# An antibody Fv against a helical face of a UXT-like protein

The starting design is an antibody Fv that lies across helices of a UXT-like protein from Spirurina.

Target sequence: MNRSPDECEKYRRFVSERLEVDLADVMKRLNAIVEEIRDYEVLQLAISKIKAAGVKESLETQVNIGRDIFCEAVIAKSDRVIVKLCADIFAELTLDRAEVFIEQRIKLLNLRACLLEKEAHSIRARIHLVLSSLEQLTALH

Starting design: VH: QVQLVQSGAEVKKPGSSVKVSCKASGYTFTRLVINWVRQAPGQGLEWIGQIYAGSGNTNYNAKFQGRVTITVDKSTTTAYMELSSLRSEDTAVYFCAGENEYYSGGGFDYWGQGTTVTVSS VL: DIQMTQSPSSLSASVGDRVTITCKASQDIRSKLAWYQQKPGKAPKFLIYYARRRAWGVPDRFSGSGSGTDFTLTISSLQPEDFATYFCQQNYDTPYTFGQGTKLEIK

The two are predicted to dock like this:
Amino acid sequence: MNRSPDECEKYRRFVSERLEVDLADVMKRLNAIVEEIRDYEVLQLAISKIKAAGVKESLETQVNIGRDIFCEAVIAKSDRVIVKLCADIFAELTLDRAEVFIEQRIKLLNLRACLLEKEAHSIRARIHLVLSSLEQLTALH
Amino acid sequence: QVQLVQSGAEVKKPGSSVKVSCKASGYTFTRLVINWVRQAPGQGLEWIGQIYAGSGNTNYNAKFQGRVTITVDKSTTTAYMELSSLRSEDTAVYFCAGENEYYSGGGFDYWGQGTTVTVSS
Amino acid sequence: DIQMTQSPSSLSASVGDRVTITCKASQDIRSKLAWYQQKPGKAPKFLIYYARRRAWGVPDRFSGSGSGTDFTLTISSLQPEDFATYFCQQNYDTPYTFGQGTKLEIK
């Protein structure tokens, strides 16, 4: 009901030192996920373009630079991509396996983004509640 | 949430300057980025510049470079935008808009009510 | 500077309609795009961030899509309170720039 000025200051510090800090961390993580999804979507589009044009362009390109395209070994070079699994780990995949991996990864990242958004909204609601309660208490003094 | 309250309307003569204030509350001021945006009558929105309230670092639209100064007063949690050498074309509503510095690439979350600046002889 | 081009410049629709507004950037801005709603005499209201994410308190009928250079704001079932002007904004690089706006009018 009524709280001393010292108690009000403790709640203001809780908002600034805990809740705002937690919100900033959640939003920083959300921004990183949004950028990661964007990178996968760019790669997804690139793979789609390679598959749509790969047979024709691969044959023409490798005829122009020698016999690599006419040899079976070059098929592996034109039909593989390197995909980031995490910060320091990469994998070489076929185009079809890369598409499946990227699709699954985007779904997982979207779920994580949704959870972070819910967490951010919860923290914002708590900040609002605490600050609104303090305004009511200080108005009574 | 974050509230931005701006100073009142101003009527100015050509060649003078105007200083608009923007008082922030509801969030730690030094964690905000304050942007200034104007809207001429019947026109769209034009970004003027920004200030990082914590560091004092500024970025200005080159269109306004040399005429605009954006500052903060941390003790009053207030940002200021001063525009000099006013012309009739500077007649507009001037908004301050805030974003969190960790969230600065997402857009302008919070907007002041706007300050009408009229430049006429 | 990055140019932002909205279309259409104005649009008439009825309550309950699905409305789509587009925004094109002059270069790749990744997902650094926001949408705002502005009613006459008021400040813009934050609707969408990171191209696709709804801001706090924004109704489910608003959605954003796109990345790179082509972006879309969709209102799935138009309500009377949605009558306003809508702006896109890139926040990829300074100077931050806005689309010219789309005025949405109720038939």

All structures and effects on binding described here are computed, not measured. Numbering runs sequentially along each chain rather than following an antibody scheme.

Heavy-chain CDR-H1 meets target S16 and E20, while CDR-H3 rests against target A24 and M27. The light chain follows the same stretch from target L30 to E41, and its CDR-L2 also reaches target N110, E117 and H121. Each variant is built on, and compared with, the best design so far, called the baseline.

## The light-chain loops

The first variant combines heavy-chain D109L with light-chain R30S. Heavy-chain D109 only grazes target R124, whereas light-chain R30 forms a salt bridge with target E35 and lies against R38. The pair underperforms in silico. The leucine finds no stable partner and the serine hardly reaches E35 or R38, although light-chain W56 gains a hydrogen bond to target H121. Losing the salt bridge may be costly, but either change could contribute.

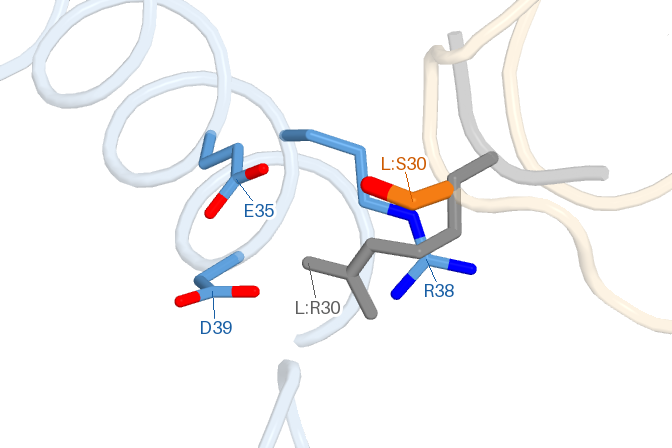
Light-chain R30S near target E35, R38 and D39, with the old side chain gray, the new one orange and target residues blue. Dashes in these pictures mark polar contacts in a single prediction; the text follows the consensus of the predictions, so the two can differ.

Light-chain R30L alone replaces that same bridging arginine with a hydrophobic residue. It is predicted to weaken binding. Leucine keeps only a glancing contact with target R38 and cannot pair with E35, suggesting that this position benefits from arginine's reach and positive charge.

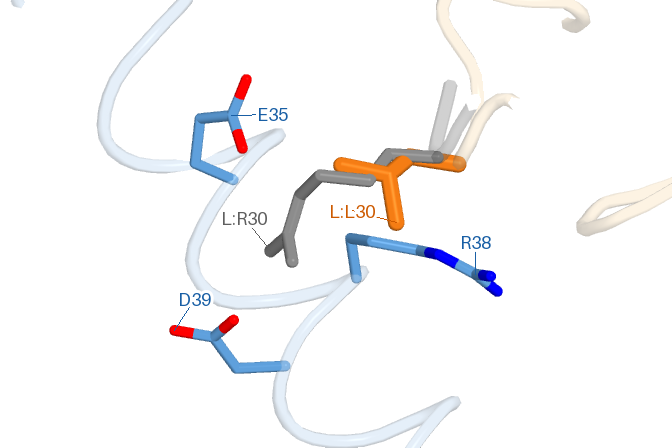
Light-chain R30L beside target E35, R38 and D39.

In CDR-L2, light-chain Y50D/R52Y replaces a tyrosine that hydrogen-bonds to target N31 and covers N31 and V34, along with an arginine paired with target E41. The combination is computed to be strongly unfavorable. No reliable binding geometry emerges, so the new contacts are unknown. Both aromatic packing and a salt bridge are given up, and their costs cannot be separated.

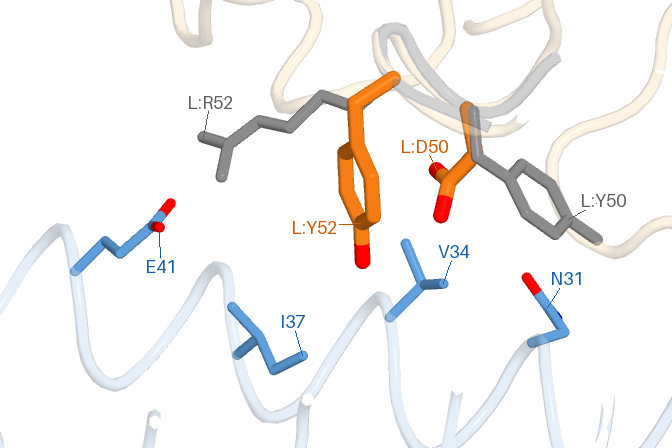
Light-chain Y50D/R52Y overlaid on the baseline pose, with target N31, V34, I37 and E41.

Light-chain W56N exchanges the tryptophan resting on target H121 for a small amide. This variant underperforms badly in silico, and its placement on the target becomes uncertain. The broad indole ring probably supplies a packing surface that asparagine cannot match.

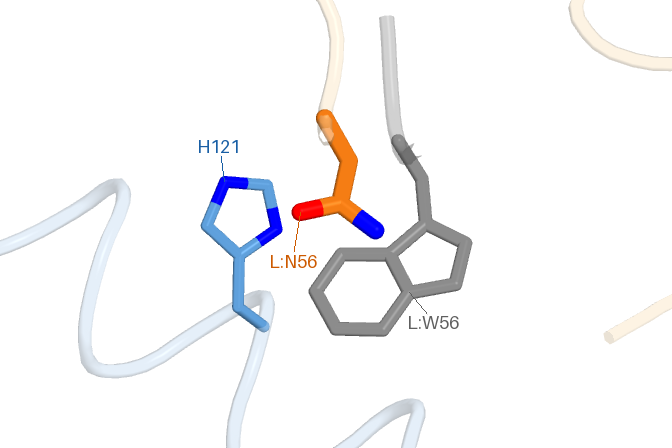
Light-chain W56N next to target H121.

## The central patch and its polar flanks

Heavy-chain R31L is next paired with light-chain Y49R. Heavy-chain R31 forms a salt bridge with target E20 and a hydrogen bond to the S16 backbone, while light-chain Y49, a framework residue, leans on target L30. Together the changes are predicted to weaken binding greatly. The complex cannot be modelled with confidence. Removing a charge from a polar site and adding one beside a leucine are both plausible causes.

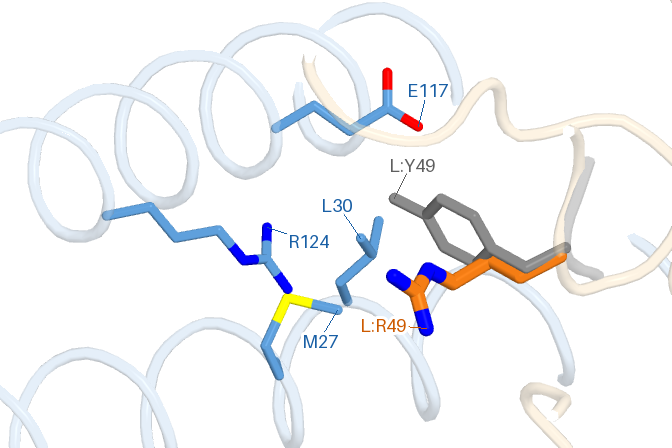
Light-chain Y49R overlaid on the baseline pose, with target M27, L30, E117 and R124.

Heavy-chain Y103F with light-chain Y49S alters the tyrosines that contact target M27 and L30, respectively. The result is computed to be highly unfavorable, with no dependable pose to inspect. Serine removes a whole ring and phenylalanine only a hydroxyl, so lost packing at L30 is a reasonable suspicion, though untested on its own.

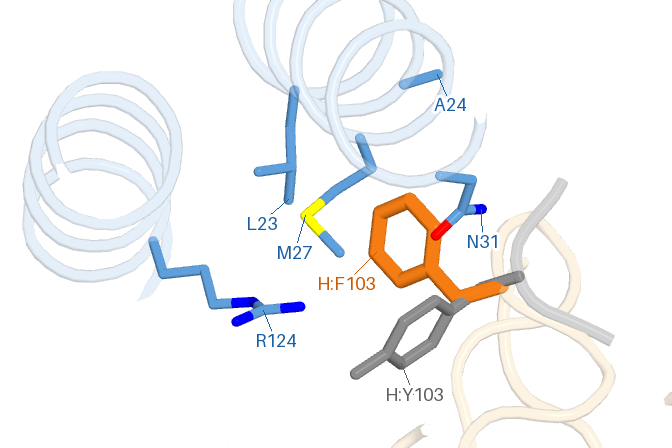
Heavy-chain Y103F among target L23, A24, M27, N31 and R124.

Light-chain Y50Q changes only the tyrosine over target N31 and V34. In silico it underperforms by a wide margin, leaving the docking unresolved. Glutamine can still form hydrogen bonds, so this result and the earlier aspartate variant both fit a need for the aromatic ring.

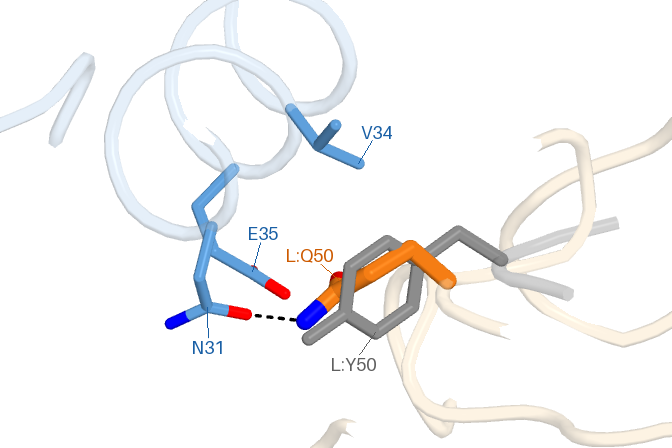
Light-chain Y50Q near target N31, V34 and E35.

Light-chain K32S shortens a lysine that merely brushes target N31 and E35. A large loss of binding strength is predicted, and no trustworthy pose is found. Such light contacts do not explain the effect, although the lysine's charge may complement E35 from a distance.

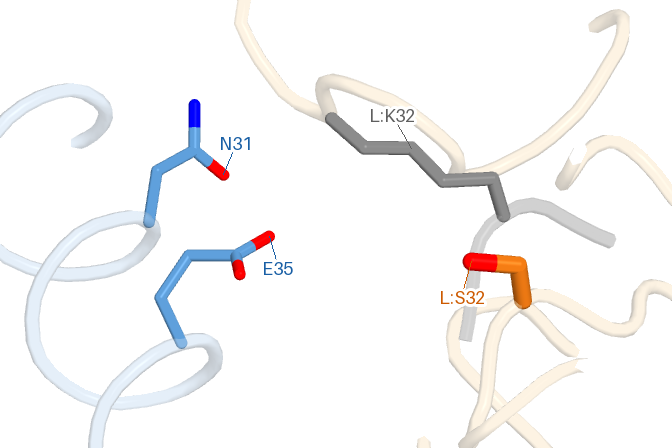
Light-chain K32S beside target N31 and E35.

Combining heavy-chain R31L with light-chain R30G removes the arginines paired with target E20 and E35. This is computed to be very unfavorable. The Fv has no well-defined position, perhaps because it loses electrostatic anchors on both sides of the central patch.

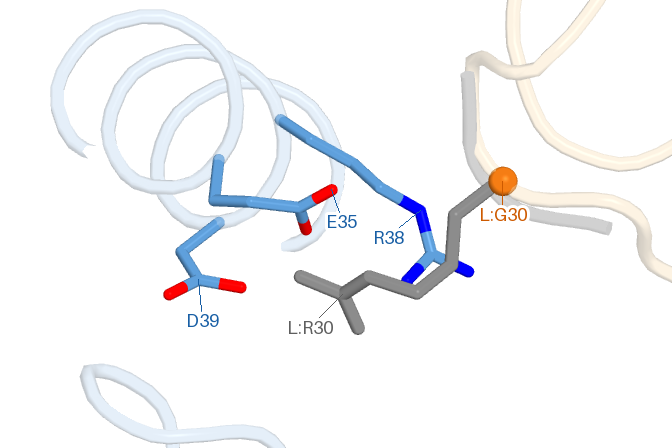
Light-chain R30G with target E35, R38 and D39.

Heavy-chain T28R accompanies light-chain R30D. The threonine hydrogen-bonds to target E20 through both backbone and side chain, and the arginine is the partner of target E35. The variant underperforms severely in silico and yields no credible pose. Aspartate could be repelled by target E35 and D39, while the effect of the new heavy-chain arginine remains unknown.

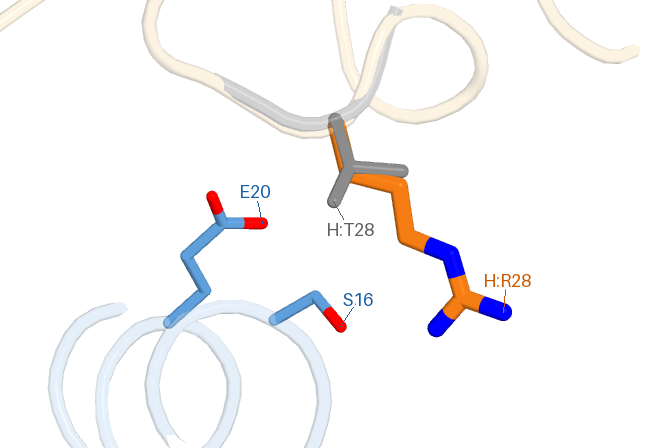
Heavy-chain T28R overlaid on the baseline pose, with target S16 and E20.

## CDR-H3 and its surroundings

Heavy-chain G105Y puts a ring on a CDR-H3 position that has no lasting target contact. The change is predicted to strengthen binding, and this variant becomes the baseline. The tyrosine settles against target M27, probably filling space that glycine leaves empty. Elsewhere, heavy-chain Q1, Y27 and R31 gain packing against target H128, L131 and S16, respectively, while heavy-chain T28 loses its hydrogen bonds to E20. Some of the benefit may therefore come from a broader adjustment in fit.

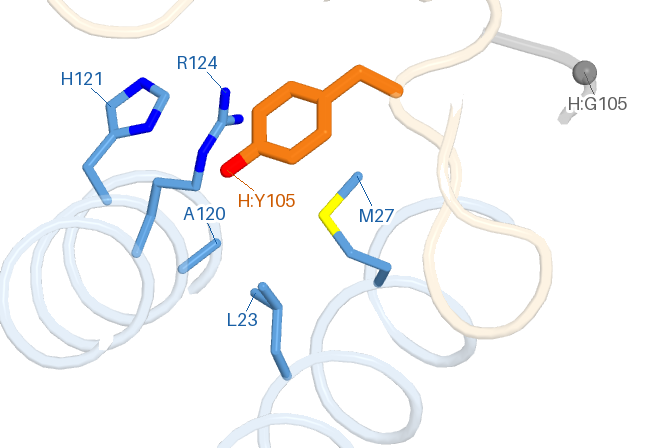
Heavy-chain G105Y with target L23, M27, A120, H121 and R124, the earlier binder overlaid on the variant's pose.

On this baseline, heavy-chain Y103F is combined with light-chain R53P. Heavy-chain Y103 now spans target E20, L23, A24 and M27, while light-chain R53 hydrogen-bonds to target N110 and lies against E117. The pair is computed to be strongly unfavorable. Phenylalanine keeps the tyrosine's contacts except M27, and proline touches target L30, V34 and E117 but loses the N110 bond. Heavy-chain R31 also lets go of target S16. New contacts from light-chain S31 to target E35 and light-chain Y49 to M27 apparently do not compensate. Proline may strain CDR-L2, but both variants containing Y103F fare poorly, so neither change can be cleared.

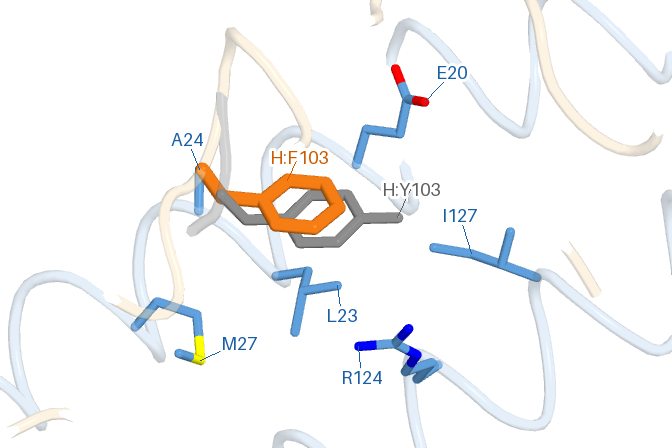
Heavy-chain Y103F among target E20, L23, A24, M27, R124 and I127.

## CDR-H1 and the light-chain edge

Heavy-chain G26Y/Y27Q shifts a tyrosine one place along CDR-H1. In the baseline, G26 scarcely meets target L131, while Y27 contacts L131 and E20 and hydrogen-bonds to the latter. The variant outperforms the baseline in silico and is carried forward. Heavy-chain Y26 takes over the E20 hydrogen bond and packs against L131, while heavy-chain Q27 contacts target R12 and L131. Light-chain K32 gains a hydrogen bond to target N31, and heavy-chain Y103 loses contact with M27. The pair seems to widen the loop's footprint while preserving the tyrosine's role.

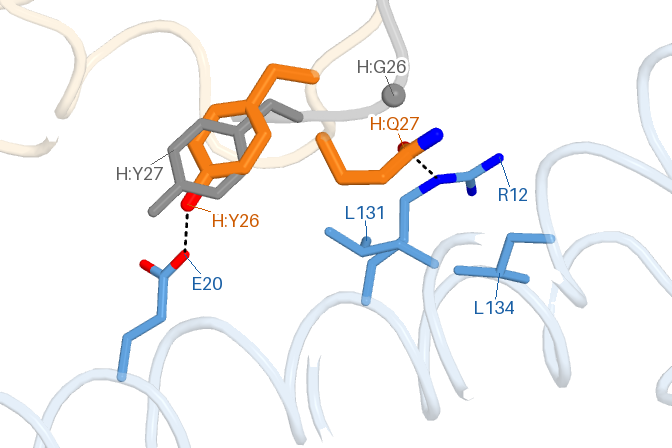
Heavy-chain G26Y/Y27Q with target R12, E20, L131 and L134.

Light-chain D28E/Y49F lengthens the acid paired with target R38 and removes the hydroxyl from the ring against target M27 and L30. Predicted binding strengthens, and both changes are kept. The new residues preserve those same contacts. Nearby, light-chain K32 trades its N31 bond for a salt bridge with target E35, and light-chain S67 hydrogen-bonds to target R38. Light-chain R30 gains a bond to the E35 backbone and escapes a close like-charge approach to R38. Glutamate's extra length may ease this charged network, and phenylalanine may suit the nonpolar patch, but neither is tested alone.

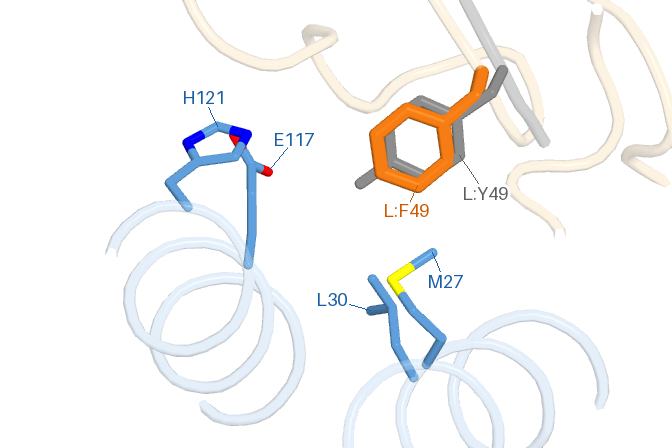
Light-chain Y49F among target M27, L30, E117 and H121.

## The whole interface

The best design carries heavy-chain G26Y/Y27Q/G105Y and light-chain D28E/Y49F. It far outperforms the starting design in silico, and its interface is modelled with confidence.

Final design: VH: QVQLVQSGAEVKKPGSSVKVSCKASYQTFTRLVINWVRQAPGQGLEWIGQIYAGSGNTNYNAKFQGRVTITVDKSTTTAYMELSSLRSEDTAVYFCAGENEYYSYGGFDYWGQGTTVTVSS VL: DIQMTQSPSSLSASVGDRVTITCKASQEIRSKLAWYQQKPGKAPKFLIFYARRRAWGVPDRFSGSGSGTDFTLTISSLQPEDFATYFCQQNYDTPYTFGQGTKLEIK

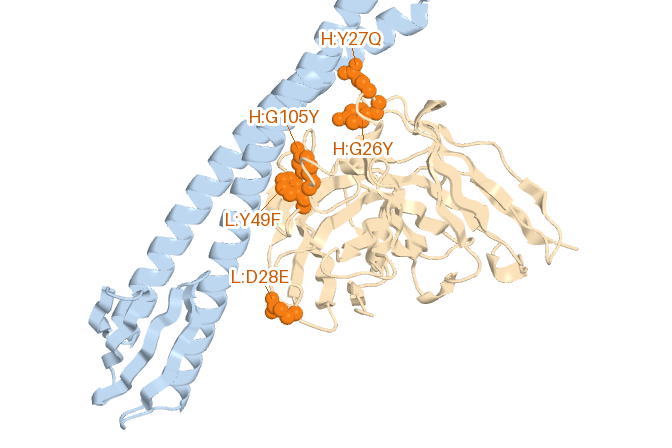
The final complex, with the target pale blue, the binder pale orange and side chains that differ from the start as orange spheres.

The predictions favor an aromatic center. Heavy-chain Y103 and Y105 and light-chain F49 and Y50 together cover target L23, A24, M27, L30 and V34. Light-chain W56 adds a large ring against target H121, R124, A125 and H128.

Around that center, they favor complementary charge and hydrogen bonding. Target E20 takes heavy-chain R31, Y26 and T28, while target R124 takes heavy-chain D109, Y105 and Y110. On the light chain, R30 and K32 pair with target E35, R52 with E41, R53 with E117, and the acidic E28 with R38.

The clearest things to avoid, judging from single changes, are replacing light-chain Y50 or W56 with smaller polar residues and removing the long basic side chains of light-chain R30 or K32. Paired changes also caution against serine or arginine at light-chain 49 and proline at light-chain 53. The computed gains come from designs that keep the aromatic and charged anchors while adding rings at heavy-chain glycines along the interface.